# Residue by residue: an 87-residue minibinder on a CN hydrolase domain

The target here is the CN hydrolase domain-containing protein from a Clostridiales bacterium, possibly one domain of a longer chain. The binder is a small designed protein of 87 residues. Everything below about structure or binding was computed, and none of it was measured at the bench.

Target sequence: MRICFVSRGSLNSFWDTYGGSDADIVFFGFQGIGEVSYEKELRGETGYFEDAAILSKENHNVVVCGCVTDTRGVKRKSAVVAENGRLLGVSDMLNAIDGEYKSGAGLRVYETKVGRLGIAVAEDLYFPEILRTLAVCGSDLILCPFGIVSDSTESVLLRAAAFSYGVPVGFCGAGYSQLADVSGAVAFASPDSPVEFSLDKKQEYHLIETRRRGFYKAPKKDF

Starting design: GEWKKVVDVTIPFSKVGDAYEEIKKQVDPDLAFVAKMLLLTNIVLQPYEDIIEGELNALIYNGEKYKMKIKYDKKSGVFKVFLKKLD

Modelled complex:
């Protein structure tokens, strides 16, 4: 599975400069689109979601991009997911407890030709139950579009989640990309943009399935 | 490739949150950011060590593959970063 991380510049500037990518997934952080008004999109005054869909069509791949969505002043951190010219959906950050952003309604795992994609939008990465749910729902890969990266927290949390839940976790923030594999190792890190990483086919290990399923069979030596 | 020292600075532990500003005096901002992330990550992962060591074996920088190695002495504040270019 080949993933092109685009941690700098807009989706449209990437398209104009590079013509796209033949990777399986083109993955942007929150700089890719910025703010999207649903009202302007419905009126045809802007076409940010359409741009993501068209890029995915021309490159025959999946496009994932963070954005801030706005419905009459109600703002959410979100991510658009498009595949081969089709808008699969927009995932909203679920755990917006404080601040200027509102919570989304639920989590999504997207069926694509390259696999099942879980989306952990921005600060949802900080909440282990989000990553766990995406893994249990059958994600083959979890993608975390992010904004400004200021400390080590995101890197540590990616590694812990990938190890504990047995699903690779990819991260694309402003000027920095990282992927943690199921061993909890950093399989890829780069300040480059665009940059491609090939996620190797590995023998999967799912600690969450092993541990809890053994308990259902009432293991007497499970410590 | 061979290991090359690219950063050699003093950052008191009380000021380690500002490490980026000191590191970028010796390397470009992108590499300084990666070095800062590796430093802060390993400080978190090694809370009882006086000498913090870390490796990043999968760095892509300017289209080339590298290994990065760091060493930080909390007591002296001496911080060193090494790069090794891969095939």
């Amino acid at each position: 599975m080949r993933i092109c991380f685009v941690s700098r510049g807009s989706l449209n500037s990437f398209w104009d400069t590079y013509g796209g990518s033949d990777a399986d997934i083109v993955f942007f952080g929150f700089q890719g689109i910025g703010e999207v008004s649903y009202e302007k999109e419905l009126r045809g005054e802007t076409g940010y979601f359409e741009d993501a869909a068209i890029l995915s069509k021309e490159n025959h791949n999946v496009v994932v991009c963070g954005c801030v969505t706005d419905t009459r002043g109600v703002k959410r951190k979100s991510a658009v997911v498009a595949e081969n010219g089709r808008l699969l959906g927009v995932s909203d950050m679920l755990n917006a407890i404080d601040g200027e952003y509102k919570s989304g309604a639920g989590l999504r795992v997207y069926e694509t030709k390259v696999g099942r994609l879980g989306i952990a939008v921005a600060e949802d990465l900080y909440f282990p139950e989000i990553l766990r749910t995406l893994a249990v729902c059958g994600s083959d890969l979890i993608l975390c579009p992010f904004g400004i990266v200021s400390d080590s927290t995101e890197s540590v949390l990616l590694r812990a989640a990938a190890f504990s839940y047995g699903v690779p976790v990819g991260f694309c923030g402003a000027g920095y990309s990282q992927l943690a594999d199921v061993s909890g190792a950093v399989a890829f890190a780069s300040p480059d943009s665009p940059v491609e990483f090939s996620l190797d086919k590995k023998q999967e290990y799912h600690l969450i399935e092993t541990r809890r399923r053994g308990f259902y069979k009432a293991p007497k030596k499970d410590f | 490739g061979e290991w090359k020292k690219v950063v050699d600075v003093t950052i008191p532990f009380s000021k380690v949150g500002d490490a980026y500003e000191e590191i970028k005096k010796q390397v470009d901002p992108d590499l300084a950011f990666v070095a800062k992330m590796l430093l802060l990550t390993n400080i978190v992962l090694q809370p009882y060590e006086d000498i913090i060591e870390g490796e990043l074996n999968a760095l892509i920088y300017n289209g080339e593959k590298y290994k990065m190695k760091i060493k930080y002495d909390k007591k002296s504040g001496v911080f060193k970063v090494f790069l090794k270019k891969l095939d």

The starting design sat on the target with two surfaces. The first was helix 2. F33, V34 and M37 covered a patch made by the target's V149, Y176 and P191, while K36 hydrogen-bonded to the backbone of S150. D30 touched P191 and formed a salt bridge with the target's R8.

The second surface was an edge of the binder's sheet. L56 packed against V186 and A189 of the target, and I60 against F188 and V195. A58 and I60 also paired backbone to backbone with A189, extending the target's strand. Just past them, the backbones of N62 and G63 hydrogen-bonded to D192.

Each variant below was compared with the parent sequence, meaning the best design up to that point.

## Helix 2 and strand 2: positions 34 and 56

The first variant was V34I+L56D. Incorporating the pair was predicted to reduce affinity by a wide margin. In the parent sequence, V34 packed on the target's Y176 and P191, and L56 on V186 and A189. The double mutant gave no pose worth trusting, so its new contacts can't be read. An acid facing V186 and A189 is a plausible culprit, but this pair can't separate the two mutations. The parent sequence stayed as it was.

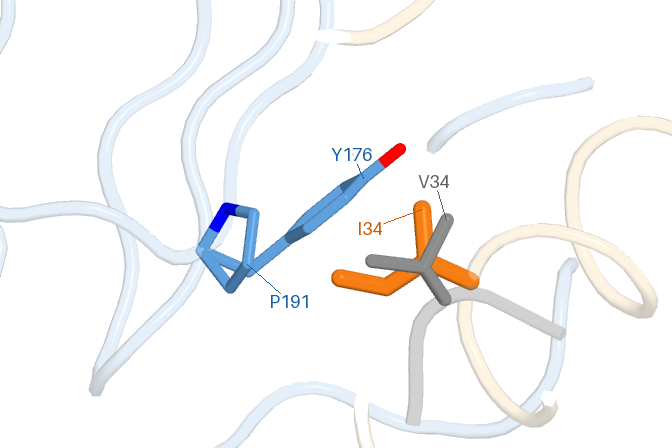
V34I with the target's Y176 and P191; the old side chain is gray, the new one orange and the target's residues blue. The close-ups each come from a single predicted structure, whose polar contacts are dashed; a bond that most other predictions lack is treated as absent in the text.

## The sheet edge: positions 56, 57 and 60

Next came N57K+I60V. If I had to sum up the pair in a word, it'd be "better", as a prediction. N57 had made no steady contact with the target. K57 formed a salt bridge with D181, packed on A185 and A187, and paired through its backbone with V186. V60 kept everything I60 had: packing on F188 and V195, plus backbone hydrogen bonds to A189 and S190. The new charge pair probably helped, though the two mutations were never tested apart. Both were carried into the parent sequence.

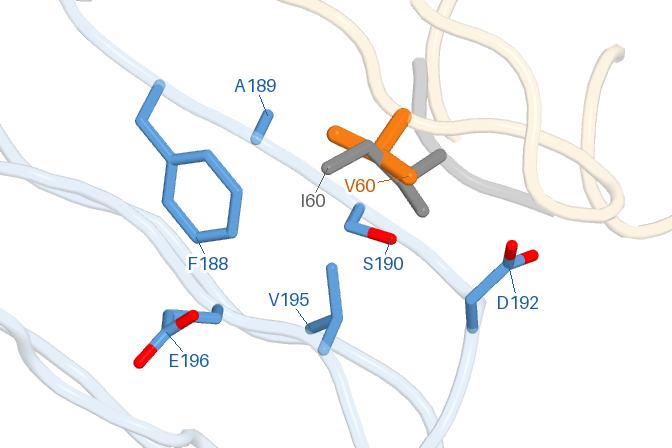
I60V with the target's F188, A189, S190, D192, V195 and E196.

L56D was then tried alone, and this variant was predicted to lose a great deal of affinity for the target. L56 had been packing on V186, F188 and A189, and D56 held no steady contact with any of them. The neighboring backbone hydrogen bonds, K57 to V186 and A58 to A187, went too. A charged side chain likely suits this greasy patch poorly. The parent sequence was kept.

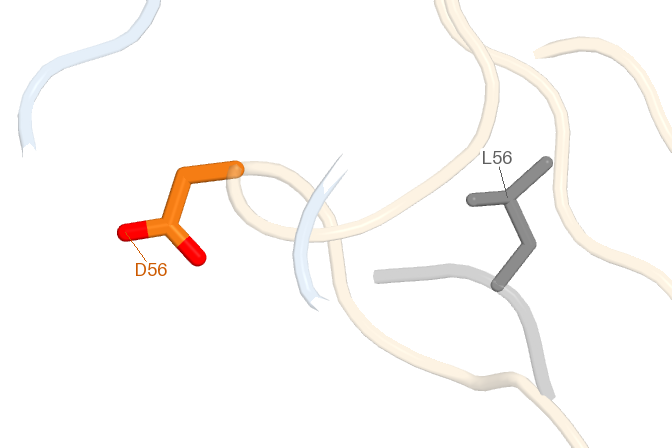
L56D, with the old binder laid onto the new pose; no target residue is close enough to be drawn.

## Helix 2: positions 41 and 30

T41V came next. The complex between the target and this variant was predicted to bind far less tightly than the parent sequence. T41 had hydrogen-bonded to the target's S155 and packed on V156 and R159. V41 still packed on S155 and R159, but the hydrogen bond and the V156 contact were gone. Valine is about the same size as threonine, so the missing hydroxyl is the likelier problem. T41 stayed.

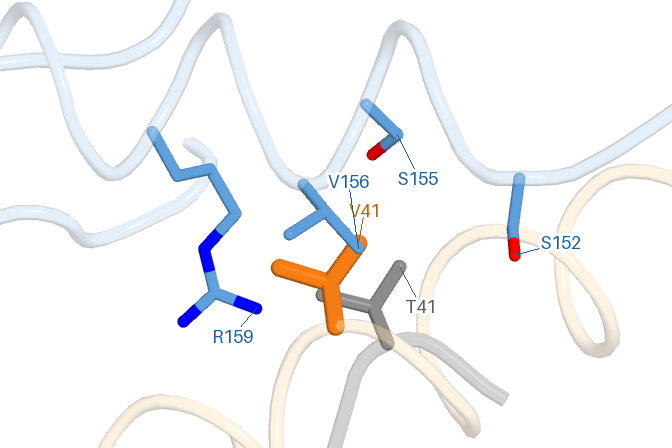
T41V with the target's S152, S155, V156 and R159.

The D30L variant, set against the parent sequence, was predicted to be a much weaker binder of the target. The contacts don't explain why: D30 packed on P191, and so did L30. The salt bridge to R8 seen in the starting design was already absent from the parent's pose. D30 was kept.

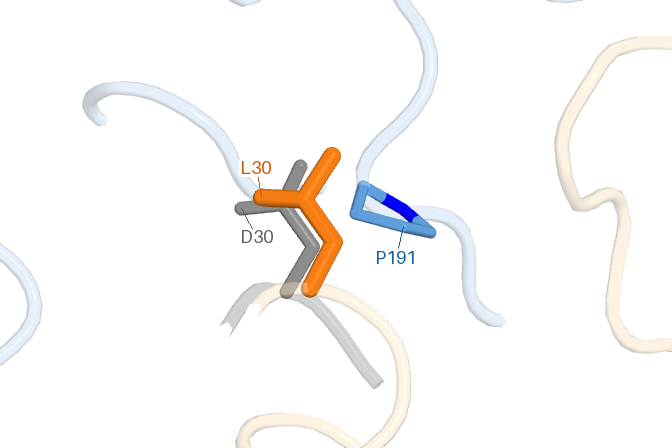
D30L with the target's P191.

## Strand 3: positions 59 and 60

Checked L59I in silico, and it looked like a serious binder downgrade. L59 only grazed the target's A189 and P191, yet the variant produced no reliable pose. So small a change at so light a contact doesn't account for the size of the predicted loss. The parent sequence was unchanged.

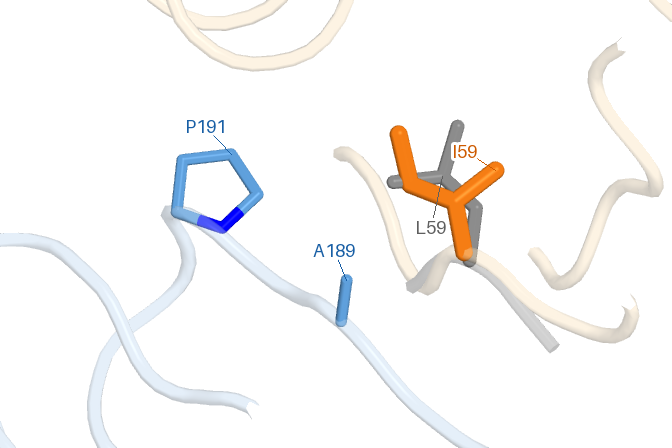
L59I with the target's A189 and P191.

The N42R+V60T variant changed the helix and the strand together. Incorporating both was predicted to reduce affinity sharply. R42 put a positive charge near the target's R159, which N42 had only brushed. T60 kept its backbone hydrogen bonds and V195 but lost F188, and K57 lost its salt bridge with D181. Like charges at R159 may have hurt, but T60 could equally be to blame. Neither mutation was kept.

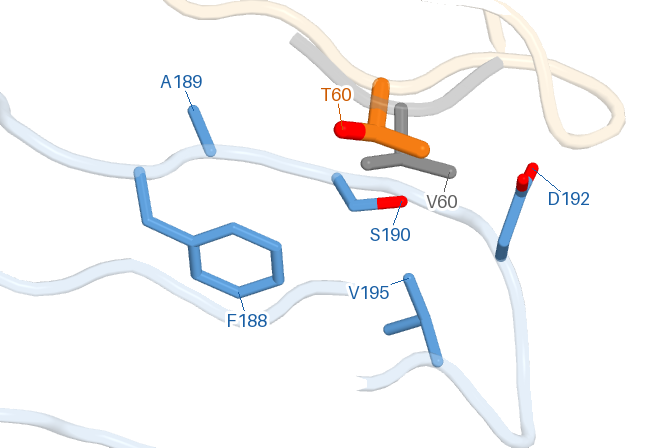
V60T with the target's F188, A189, S190, D192 and V195.

With F33Y+V60R, the word I'd pick is "neutral": predicted affinity was about the same. Y33 held on to Y176 and swapped its packing on V149 for a hydrogen bond to that residue's backbone. R60 kept all of V60's contacts and added a hydrogen bond to the backbone of E196. Arginine's long side chain may let it keep the greasy contacts while its charged end reaches past them. The extra bonds brought no predicted gain, and the parent sequence stood.

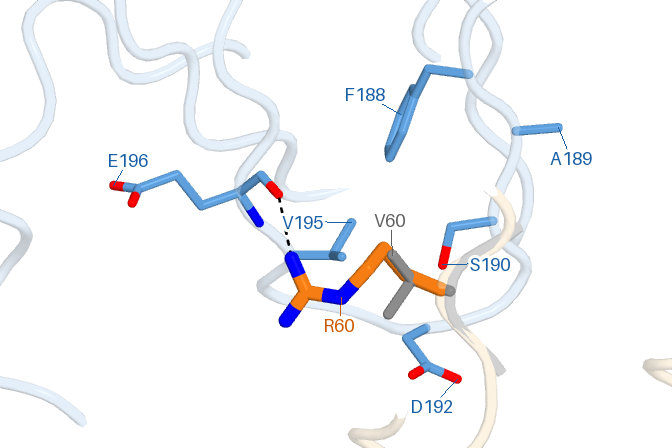
V60R with the target's F188, A189, S190, D192, V195 and E196.

## Helix 2 and strand 2: positions 40, 56, 36 and 55

The L40Y+L56W variant was predicted to lose affinity for the target, and by a lot. Position 40 hardly changed, with leucine and tyrosine both grazing S152. W56, however, lost L56's packing on V186, F188 and A189, and K57 lost its contacts with D181, A185 and V186. Tryptophan may simply be too big for this spot, though the paired change leaves some doubt. Both mutations were dropped.

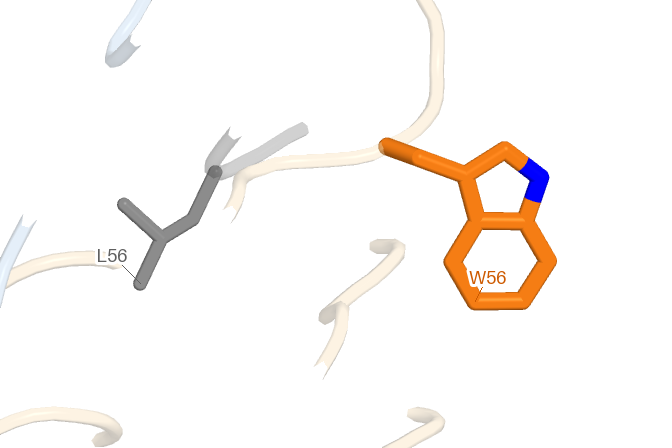
L56W, with the old binder laid onto the new pose; no target residue is close enough to be drawn.

K36F+E55A followed, and its complex with the target was predicted to bind much less tightly than the parent sequence. K36 had lightly touched D151, while F36 touched nothing steadily. A55 gained a backbone hydrogen bond with V186, but the whole pose shifted, and L56 lost F188 and A189. Giving up a positive charge near D151 may have contributed, but the two mutations can't be separated. The parent sequence remained.

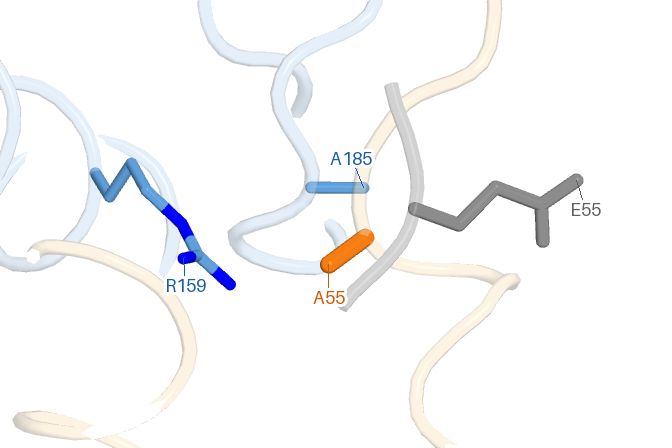
E55A with the target's R159 and A185.

## Strand 3: position 58

The A58L variant, set against the parent sequence, was predicted to be an equivalent binder of the target. The backbone pairing with A187 and A189 was intact, and the larger side chain now packed on F188 and F197. That extra greasy contact bought nothing in the prediction. A58 stayed for the moment.

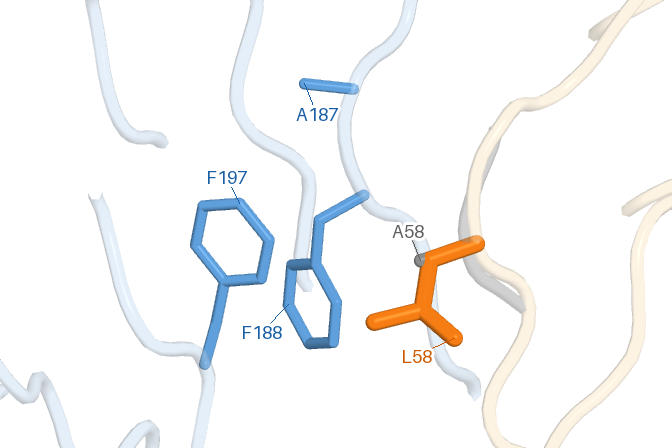
A58L with the target's A187, F188 and F197.

A58E was tried at the same position. Checked in silico, it looked like a binder upgrade. E58 kept the same backbone pairing and packed on F197. L58 had touched F197 as well, so that contact alone doesn't explain the predicted gain, and no charged partner showed up for the glutamate. E58 joined the parent sequence.

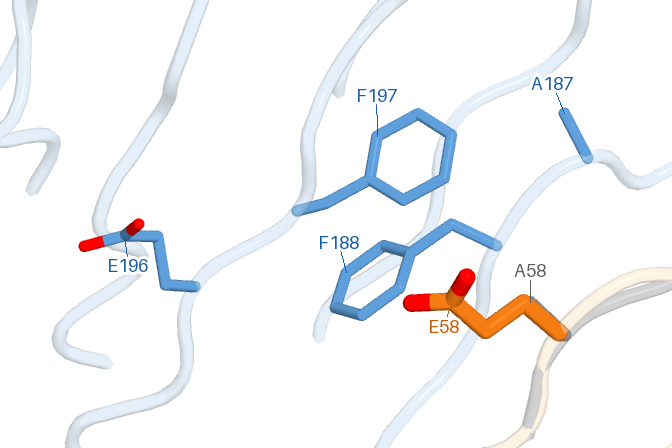
A58E with the target's A187, F188, E196 and F197.

## Helix 2 and the loops: positions 42, 62, 37 and 57

Incorporating N42S+N62K was not predicted to alter affinity noticeably. N42 had hydrogen-bonded to R159, and S42 only brushed it. At position 62 the hydrogen bond to D192 comes from the binder's backbone, which probably explains why it survived the switch to lysine. The parent sequence kept both asparagines.

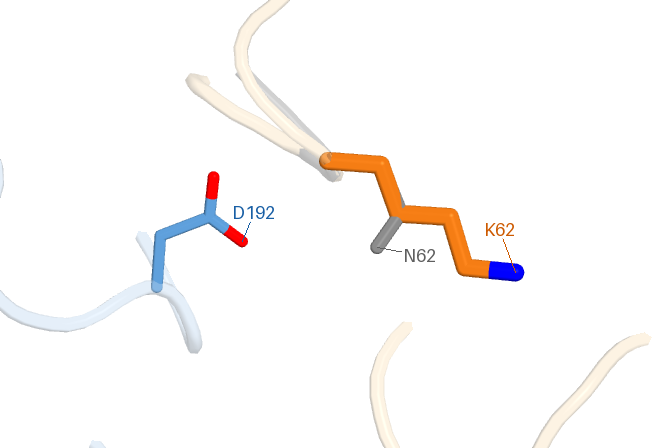
N62K with the target's D192.

For M37T+K57F the one-word summary is "worse", and the predicted drop was large. M37 had packed on D151, S152 and Y176, while K57 held its salt bridge with D181 and its contacts with A185, A187 and V186. The variant gave no dependable pose. Phenylalanine can't replace lysine's charge opposite D181, but the loss of M37 may matter just as much. Neither mutation was carried forward.

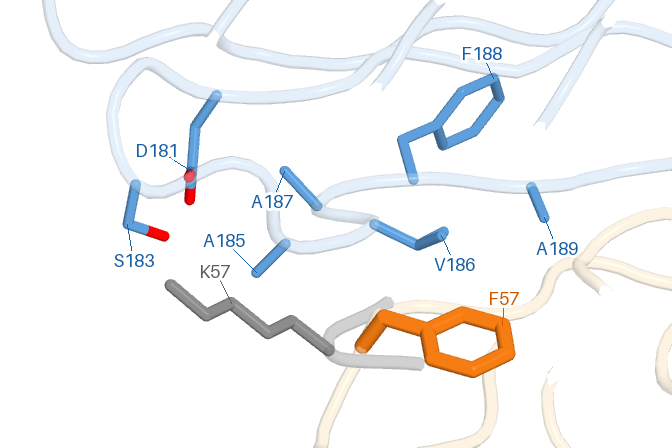
K57F with the target's D181, S183, A185, V186, A187, F188 and A189.

## Strand 3: positions 61 and 59

The Y61E variant was predicted to lose much of its affinity for the target. Y61 had only lightly touched P191 and D192, and with E61 the pose could no longer be trusted. A negative charge beside D192 would be expected to repel it, which may be part of the story. Y61 stayed.

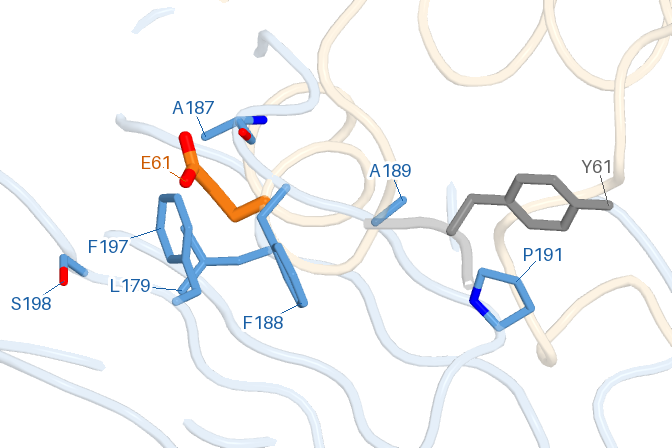
Y61E, laid onto the earlier design's pose, with the target's L179, A187, F188, A189, P191, F197 and S198.

L59R revisited a position already tested with isoleucine. The complex between the target and this variant was predicted to bind far less tightly than the parent sequence, again without a reliable pose. L59's faint touches on A189 and P191 don't explain the loss. Perhaps this leucine matters more to the binder's own packing, but that is a guess. The parent sequence held.

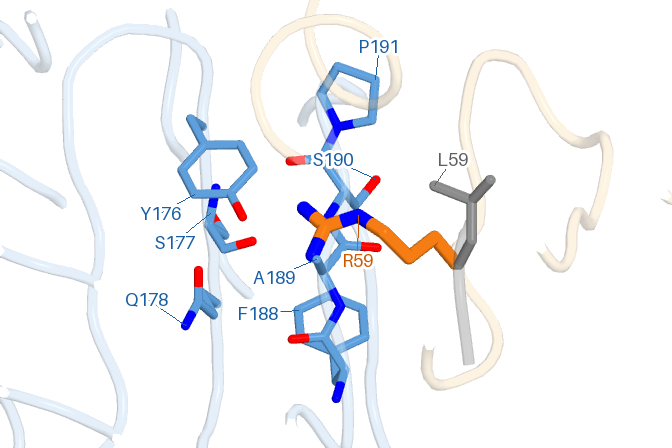
L59R, laid onto the earlier design's pose, with the target's Y176, S177, Q178, F188, A189, S190 and P191.

## Helix 2 beside R159: positions 41 and 45

The T41S variant, set against the parent sequence, was predicted to be a stronger binder of the target. T41 had been packing on S155 and V156. S41 gave up those contacts and hydrogen-bonded to R159. Serine keeps the hydroxyl that valine lacked, which fits both results at this position. S41 went into the parent sequence.

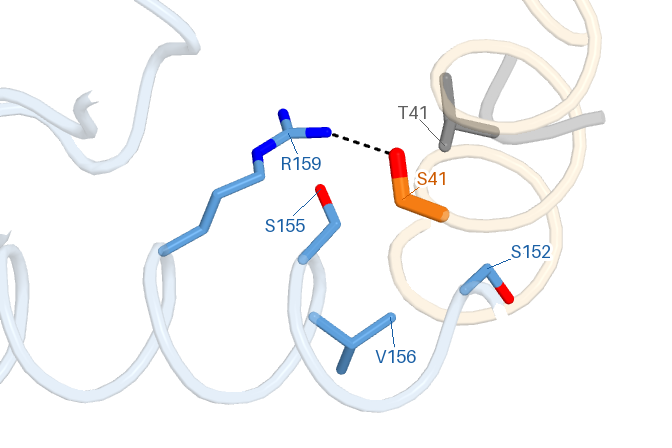
T41S with the target's S152, S155, V156 and R159.

L45K was tested on that background. Checked in silico, it looked like a binder downgrade. L45 had packed on R159. K45 placed a second positive charge near that arginine, and its new contact with F223 evidently didn't make up for it in the prediction. Repulsion is the likely reason. L45 stayed.

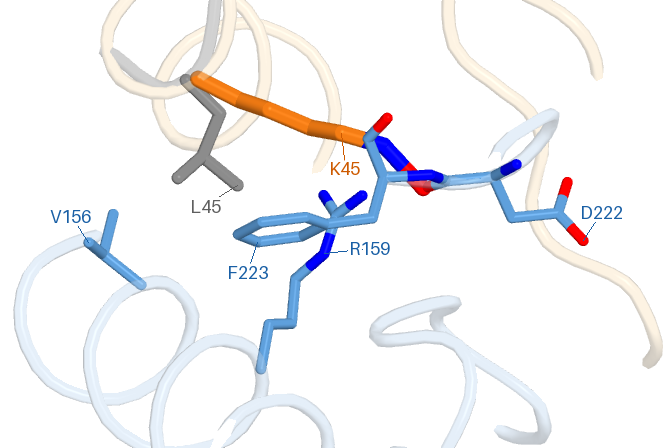
L45K with the target's V156, R159, D222 and F223.

## The final complex

The best design overall was therefore the T41S variant, which carries N57K, I60V, A58E and T41S together. It was predicted to bind far better than the starting design.

Final design: GEWKKVVDVTIPFSKVGDAYEEIKKQVDPDLAFVAKMLLLSNIVLQPYEDIIEGELKELVYNGEKYKMKIKYDKKSGVFKVFLKKLD

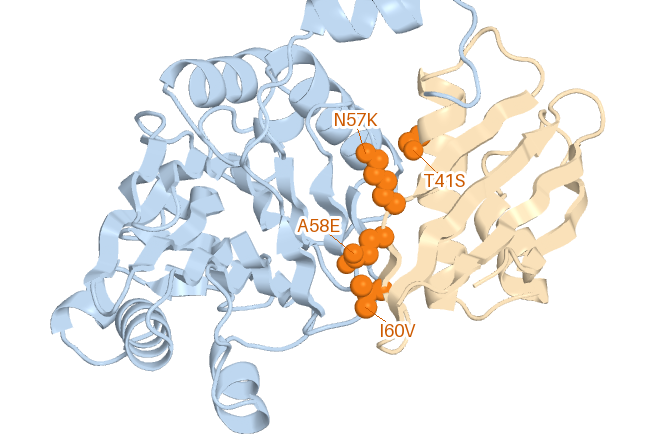
The whole final complex, with the target pale blue, the binder pale orange, and the side chains that differ from the start as orange spheres.

## What this target wants from a binder

The predictions favor a greasy, medium-sized side chain at position 56, against V186, F188 and A189. Aspartate alone was costly there, and tryptophan fared badly as part of a pair. Next to it, lysine at 57 suits D181, although it was only ever changed alongside another residue.

Along strand 3, the backbone pairing with A187, A189 and S190 recurs in the best designs. Position 58 tolerated leucine and favored glutamate, for reasons the contacts don't show. Position 60 worked with valine, and arginine was tolerated in a pair. Threonine appeared only in a losing pair, so its own effect is unclear.

On helix 2, position 41 favors a small side chain with a hydroxyl, serine over threonine and both over valine. Around R159, avoid adding positive charge: L45K was predicted to hurt, and N42R sat in a losing pair. F33, V34 and M37 cover Y176 and its neighbors, but no mutation there was tested alone.

Finally, leave D30, L59 and Y61 alone unless there is good reason. Their visible contacts are modest, yet every mutation tried at them was predicted to be costly.